Student: The target is a vanadium chloroperoxidase-related protein from Deinococcus, possibly just one domain of it: MTPLGLWIEEALRLGEQARLGGSDLAQVLAATAVAGHDAFISCWQGKFEYNVARPQSWMDHVQPGWAPSLPTPPFPSYPSGHATVSGAAAEVLAQFFPLQARQLRRDARDAAFSRVVGGIHWGVDGVAGLDVGQRVARALLEKRP

The starting binder is a minibinder: MSKEEFDFYIEQLKNSKKKSAELIALIEEHPEKFGELAPEVMRYLYESSDYLHFILDYLEENN

Predicted structure:
Amino acid sequence: MTPLGLWIEEALRLGEQARLGGSDLAQVLAATAVAGHDAFISCWQGKFEYNVARPQSWMDHVQPGWAPSLPTPPFPSYPSGHATVSGAAAEVLAQFFPLQARQLRRDARDAAFSRVVGGIHWGVDGVAGLDVGQRVARALLEKRP
Amino acid sequence: MSKEEFDFYIEQLKNSKKKSAELIALIEEHPEKFGELAPEVMRYLYESSDYLHFILDYLEENN
């Protein structure tokens, strides 16, 4: 199961628990999917910029025709994709389900920490990923009254 | 947006996601092709984002 897939399942559970009608539930699912996917783009953008900077000839092929919505600074390693997607999805759900917001944000941090605890030196990448994801979600939701 | 337009965007989203996933898997198997294939990955990821945003806007307008 992909990280976004796990958060979509959580969105379904929360929507059922809150007795959301089908239209409201579809809106929650779509917003979660949009934020998670845009966070994934930001993560891939970081990988692309970081890796291409080493072989400088590749930068000229990457620049045309796209722009990141939330560029991240270069790091020795790229942001964690699990942390980025989890940060975005949890923040969207926190806005839709305020009573569960604290737990949802904690679940996102726990997901990011599971990668670090596994003996990988990604602590900074996990924190950066969560931050990027949260910013993506908040930008999405600010455009919606 | 009509149901036909909504269904069209759902199908385009499925196709775009499939293409980006296939390219990502190819990069994982052949890392030396990253520079060649990564621009195509990004293009399909952005296409998927456009379709997702359009779907979300439609659902909000009709809620």

Tutor: Every structure and binding effect we discuss is inferred by computation, not observed.

Student: Should I worry that H53F/N63S might wreck binding?

Tutor: It is predicted to worsen it. Binder His53, in the second helix, becomes aromatic and nonpolar, while the terminal Asn63 shrinks. Neither the starting design nor this variant settles convincingly on the target, so contacts cannot explain the drop. The start remains the baseline.

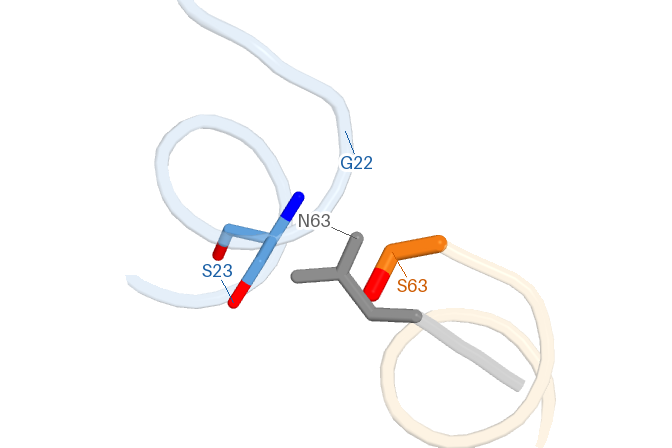
N63S near target Gly22 and Ser23, with the old binder overlaid on the new pose; close-ups show old side chains gray, new ones orange and target residues blue. Dashes in these pictures mark polar contacts in a single prediction; the description keeps to bonds found in a majority of the models.

Student: Should F34I/H53I be avoided?

Tutor: Yes, predicted binding drops. Both replacements trade a ring in the binder's second helix for a branched aliphatic side chain. There is still no reliable placement, and the baseline stays.

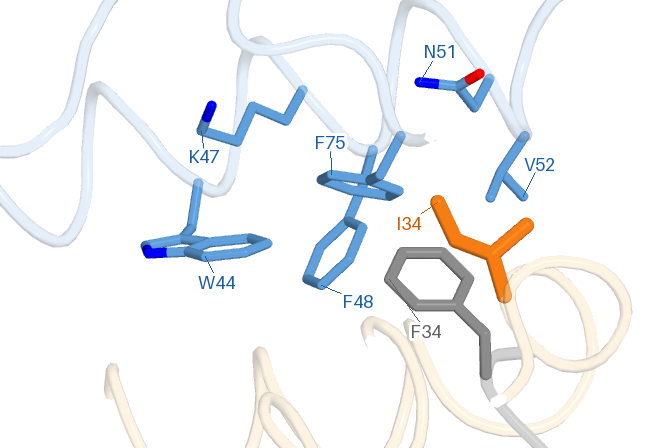
F34I with target Trp44, Lys47, Phe48 and Asn51.

Student: In what direction, if any, would S49I/H53L move binding?

Tutor: Downward, in the model. Two polar positions on the binder's second helix turn hydrophobic without yielding a dependable pose. Every variant that removes His53 has fallen behind, though always with another replacement that could be responsible.

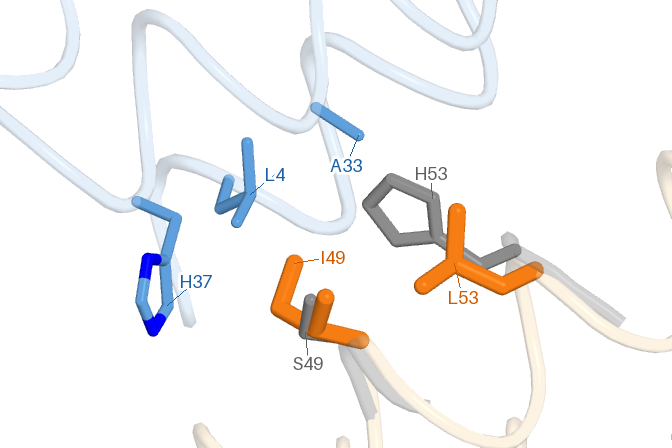
S49I/H53L near target Leu4, Ala33 and His37, with the old binder overlaid on the new pose.

Student: Is Y46D/L59W harmful or helpful?

Tutor: Harmful, the prediction suggests. The binder's second helix exchanges an aromatic ring for a negative charge at 46 and gains a bulky indole at 59. The pose remains too uncertain to say which matters.

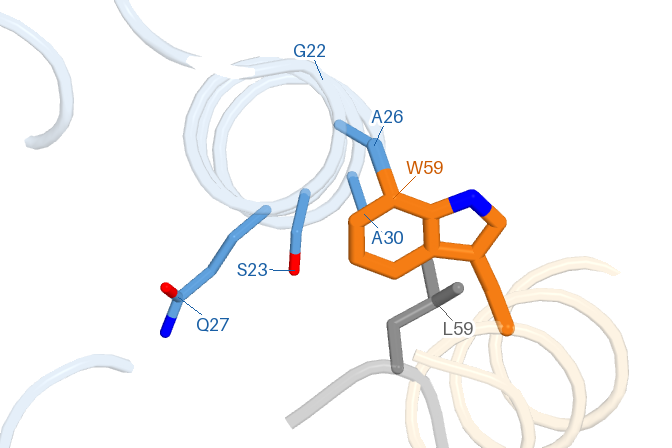
L59W with target Ser23, Ala26, Gln27 and Ala30.

Student: Evaluate the effect of L45V/D57E on affinity.

Tutor: Computed affinity decreases. These are conservative changes to the same helix, shortening binder Leu45 and lengthening Asp57 while keeping its charge. No trustworthy contacts emerge to explain the result.

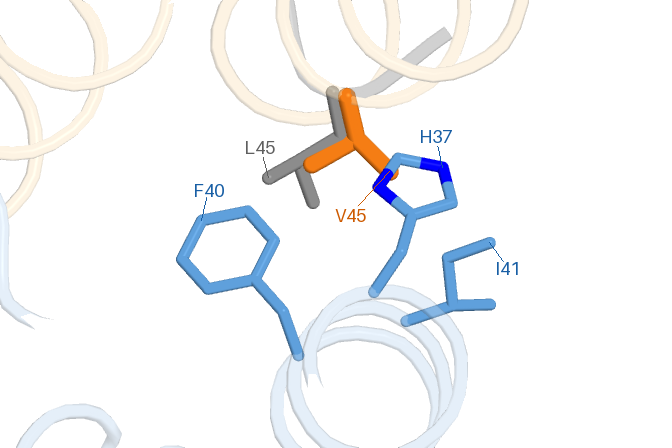
L45V near target His37, Phe40 and Ile41, with the old binder overlaid on the new pose.

Student: Is L45A/D57W harmful or helpful to the complex?

Tutor: Harmful, as modelled. Binder Leu45 loses most of its side chain, and Asp57 gives up its charge for a large ring. The binder still finds no clear resting place, so the starting design is retained.

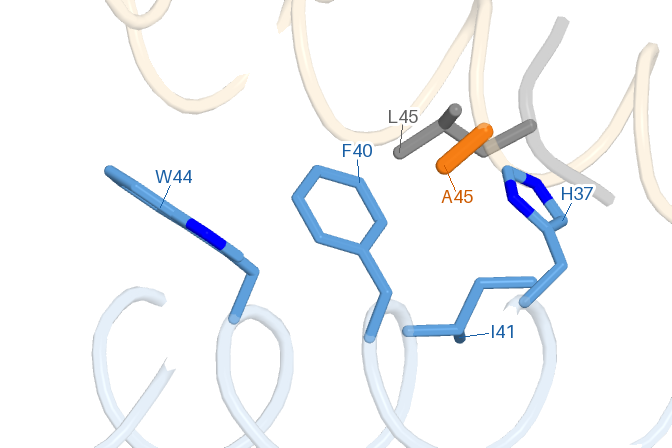
L45A with target His37, Phe40, Ile41 and Trp44.

Student: I'm worried S20E/I27V might ruin binding. Should I be?

Tutor: No, it is predicted to enhance it, and a credible pose now appears. Both replacements lie in the binder's first helix. Val27 rests against target Trp44 and Phe75, while Glu20 just grazes target His37. A compact hydrophobic side chain plausibly suits that aromatic patch, but neither replacement can claim the gain alone. This becomes the baseline.

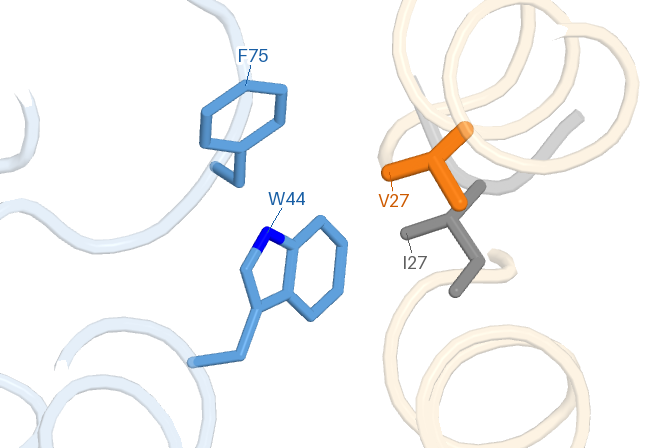
I27V with target Trp44 and Phe75.

Student: Should Y46Q be avoided?

Tutor: Not necessarily; it is about neutral in the prediction. Binder Tyr46 leans on target Ile41 and hydrogen-bonds to target Gln45. Glutamine loses the bond and only brushes Ile41, which suggests those contacts contribute little here. The baseline keeps tyrosine.

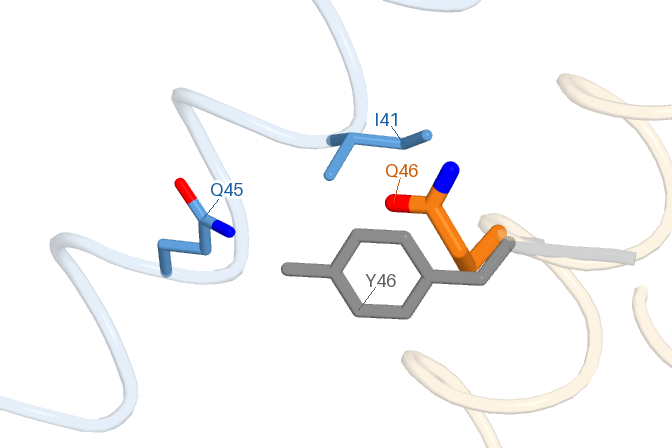
Y46Q with target Ile41 and Gln45.

Student: Which way, if any, would E20M/Y46K move binding?

Tutor: Sharply downward, by the model, and the pose becomes unreliable. The binder loses both the acid near target His37 and the tyrosine against target Ile41 and Gln45. Since glutamine is tolerated at 46, losing the ring alone seems an insufficient explanation. The new positive charge or the loss of Glu20 could be responsible.

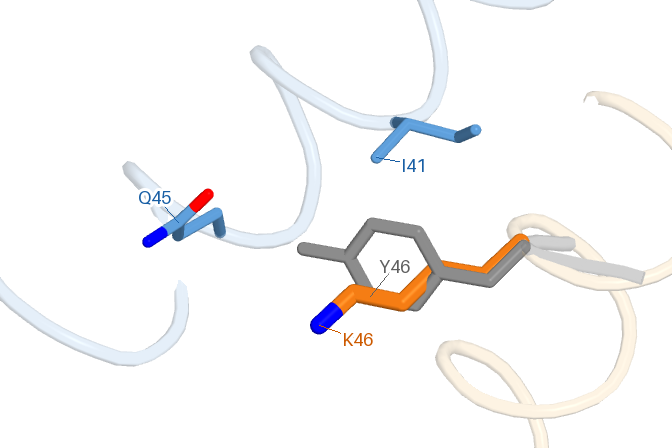
Y46K with target Ile41 and Gln45.

Student: Is K17P helpful or harmful?

Tutor: Very helpful, according to the prediction. Binder Lys17, in the first helix, hydrogen-bonds to target His37, whereas proline sits against target Leu4 and Gly5. Contacts shift elsewhere too: binder Phe6 gains target Gly22 and Ala26, and binder Ile10 gains Ala26, while binder Ile24, Val41 and Leu45 leave target Trp44. Proline restricts the backbone and offers a small nonpolar ring, so it may reseat the whole helix. Pro17 joins the baseline.

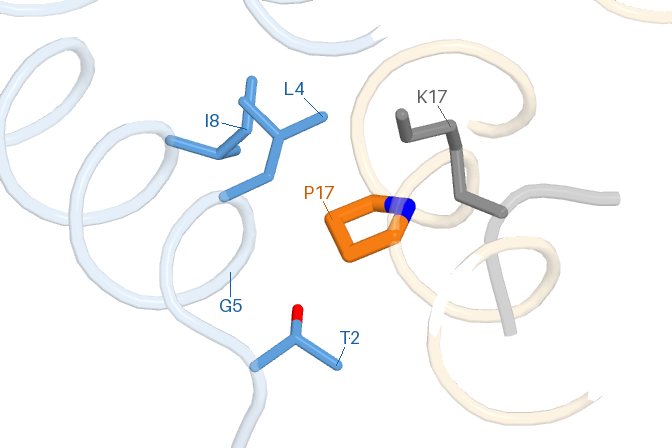
K17P near target Thr2, Leu4, Gly5 and Ile8, with the old binder overlaid on the new pose.

Student: Evaluate what A38L/S49I does to affinity.

Tutor: Predicted affinity decreases greatly, and no dependable pose survives. In the baseline's second helix, Ala38 lies against target Phe48 and Ser49 donates a hydrogen bond to target Asp38. Leucine may crowd the ring, while isoleucine cannot make the bond and would put a nonpolar group beside a charge. Either could account for the loss.

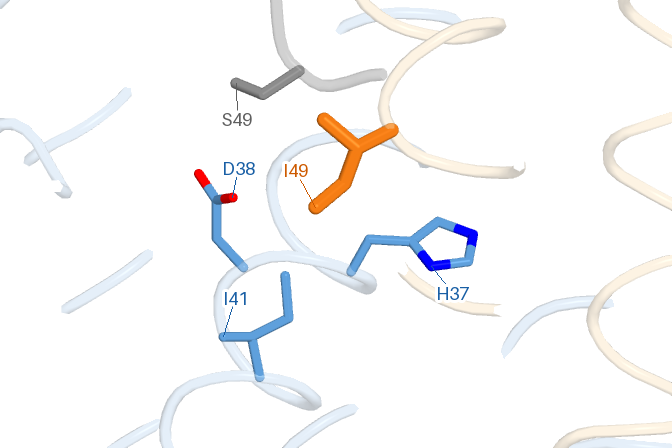
S49I with target His37, Asp38 and Ile41.

Student: Does S16Q/P17E harm or help the complex?

Tutor: It harms the modelled complex badly. Binder Ser16 lightly touches target Leu4 and Ala33, but glutamine makes no lasting contact. Glu17 trades proline's packing on target Leu4 and Gly5 for contact with target Thr2, including hydrogen bonds.

Binder Met1 picks up target Gly22, Ser23 and Ala26, but binder Ile10, Lys14 and Leu23 lose target Ala26, Leu12 and Phe40, respectively. New hydrogen bonds apparently fail to repay that packing, although Gln16 may share the blame.

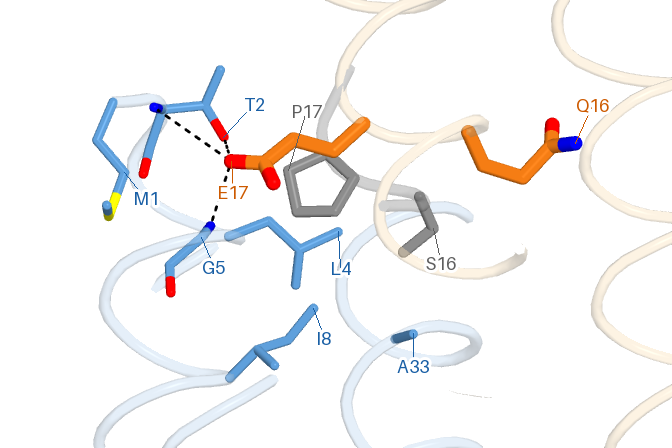
S16Q/P17E with target Thr2, Leu4, Gly5 and Ala33.

Student: Is there reason to fear that L13V wrecks binding?

Tutor: Yes, binding is predicted to worsen severely. Binder Leu13, in the first helix, nestles against target Leu29 and Ala30, and with valine the placement becomes uncertain. Valine is shorter, branches nearer the backbone and favors helices less. This lone replacement suggests the site needs leucine's shape as well as its hydrophobicity.

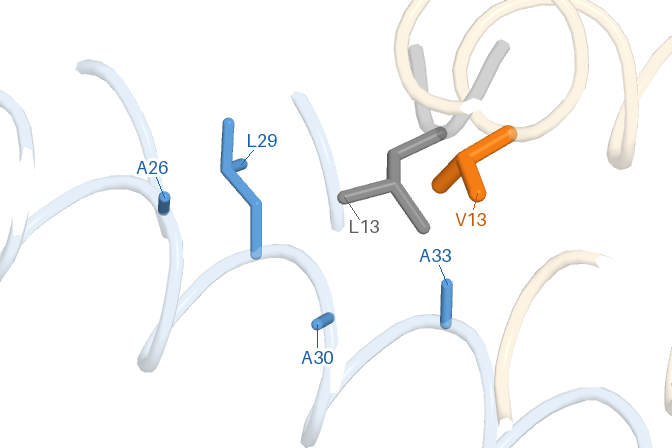
L13V near target Leu29 and Ala30, with the variant overlaid on the earlier pose.

Student: Should I steer clear of Y46M?

Tutor: Yes, computed binding drops. Methionine lies against target Ile41 just as tyrosine does. Elsewhere, binder Lys19 gains target His37 and binder Ile24 loses target Phe40. The local contacts don't explain the decline, especially as glutamine is tolerated in an earlier baseline. Tyr46 stays.

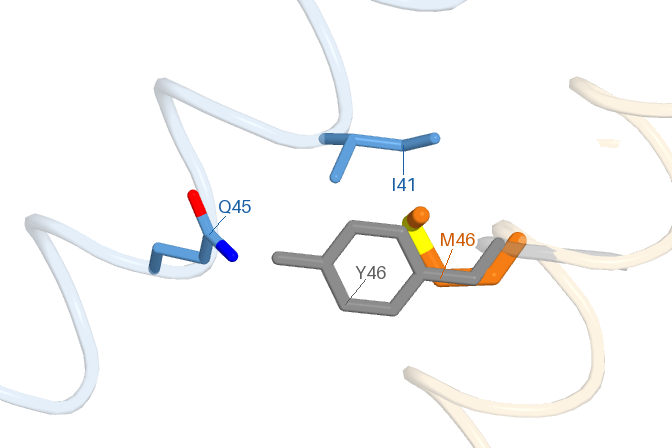
Y46M with target Ile41 and Gln45.

Student: In which direction, if any, does E20D/I24W shift binding?

Tutor: Far downward, in the prediction, leaving no credible pose. In the baseline, binder Glu20 now hydrogen-bonds to target His37 and rests on target Phe40, while binder Ile24 meets target Phe40 and Phe75. Aspartate keeps the charge but may fall short of the histidine, and tryptophan may be too large among those rings. The two effects cannot be separated.

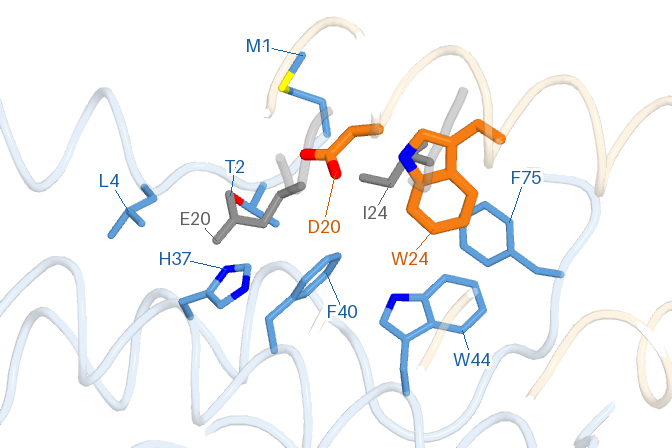
E20D/I24W with target His37, Phe40, Trp44 and Phe75.

Student: Does F6I hurt or help?

Tutor: It helps predicted binding. Early in the binder's first helix, Phe6 covers target Gly22 and Ala26, whereas isoleucine contacts Gly22 and Ser23. Binder Leu52, on the other helix, also gains target Ala33. Such small target residues offer a shallow surface, and a less bulky side chain may let the binder settle closer. Ile6 is carried forward.

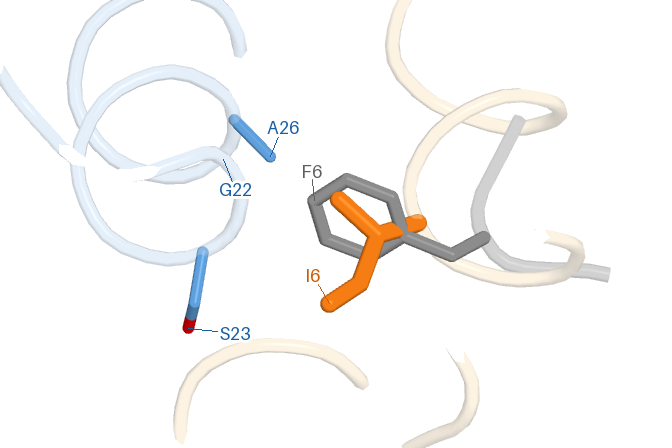
F6I with target Gly22, Ser23 and Ala26.

Student: Assess the effect of I24V/L26P on affinity.

Tutor: Modelled affinity increases. Binder Ile24 touches target Phe40, and the smaller valine touches both Phe40 and Trp44. Position 26 has no sustained target contact as leucine or proline, though proline could reshape the late part of the first helix.

Nearby, binder Val27 gains target Phe48, binder Glu28 gains target Phe75, and binder Phe34 trades target Trp44 for Asn51. This region seems to fit the aromatic patch better, through either replacement or both, and the pair enters the baseline.

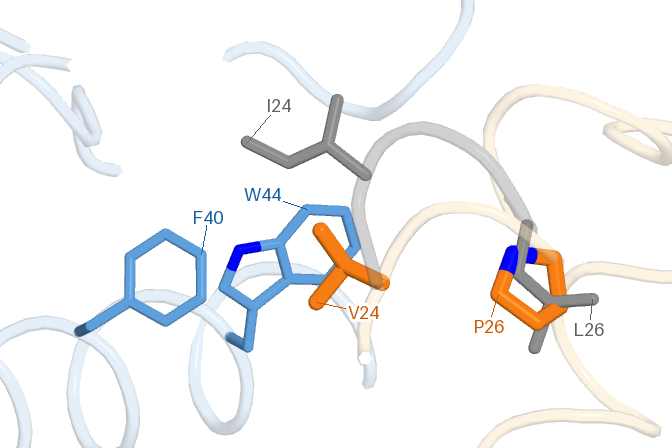
I24V/L26P near target Phe40 and Trp44, with the old binder overlaid on the new pose.

Student: Is L13F/V27K helpful or harmful to the complex?

Tutor: Very harmful, the model indicates, with no reliable pose left. Phenylalanine may be too broad for binder Leu13's place against target Leu29 and Ala30, which would fit a need for a particular shape there. Lysine brings a charge to where binder Val27 meets target Trp44 and Phe48. Either change could be disruptive.

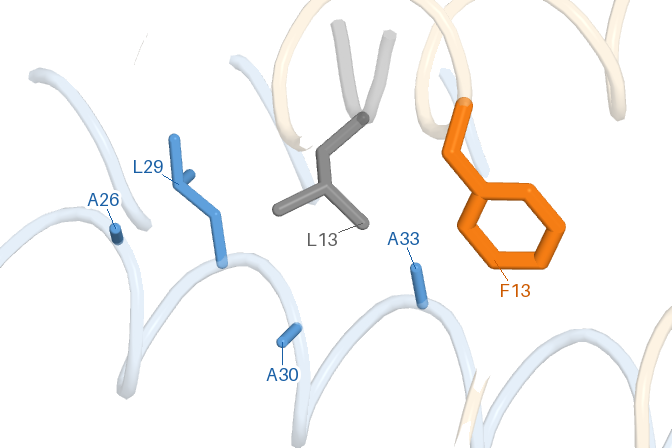
L13F near target Leu29 and Ala30, with the variant overlaid on the earlier pose.

Student: Should I be worried about L23Q/V41A?

Tutor: Yes, predicted binding is much worse, and the placement is no longer dependable. Binder Leu23 only skims target His37, while binder Val41 sits against target Phe48. Alanine may leave a gap at that ring. Leu23's faint contact explains little, but a polar replacement might also weaken packing between the binder's own helices. The baseline stands.

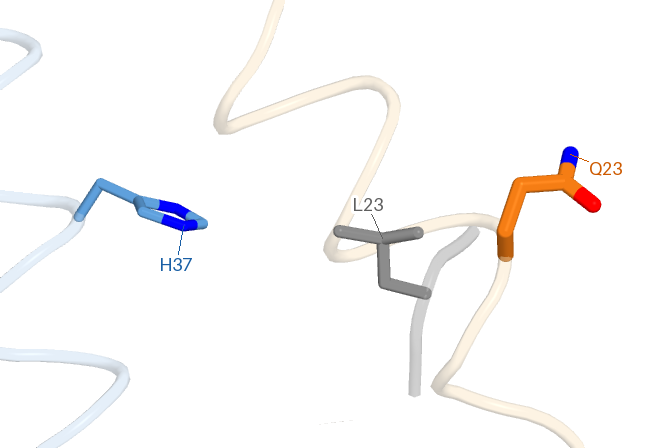
L23Q near target His37, with the variant overlaid on the earlier pose.

Student: Which design comes out best overall?

Tutor: The one carrying F6I/K17P/S20E/I24V/L26P/I27V, all in the first helix. It has a confidently modelled interface and is predicted to bind far better than the start: MSKEEIDFYIEQLKNSPKKEAELVAPVEEHPEKFGELAPEVMRYLYESSDYLHFILDYLEENN

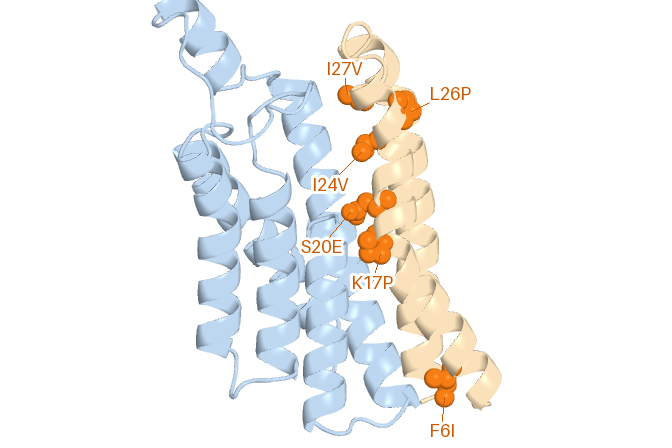
The final complex, with the target pale blue, the binder pale orange and side chains that differ from the start as orange spheres.

Student: What does this target want from a binder?

Tutor: The predictions favor compact nonpolar side chains along the first helix. The clearest single-replacement evidence supports Ile6 against target Gly22 and Ser23, Leu13 against target Leu29 and Ala30, and Pro17 against target Leu4, Gly5 and Ile8.

The target's aromatic patch of Phe40, Trp44 and Phe48 is covered by binder Val24, Val27, Phe34, Ala38, Val41, Met42 and Leu45. Modest hydrophobic side chains seem to suit 24, 27, 38 and 41, though that evidence comes from paired replacements. Binder Ile10, Leu52, Leu56 and Leu59 extend the packing along the target helix from Ala26 to His37.

Polar target residues get matching partners in the model. Binder Glu20 hydrogen-bonds to target His37, binder Ser49 and His53 do so to target Asp38, and binder Asp57 and Glu60 form salt bridges with target Arg144.

The predictions argue against valine at 13 and methionine at 46. More tentatively, they disfavor added bulk at 13, 24 or 38, charge at 17 or 27, trimming Val41, and removing or shortening the polar partners of target His37 and Asp38.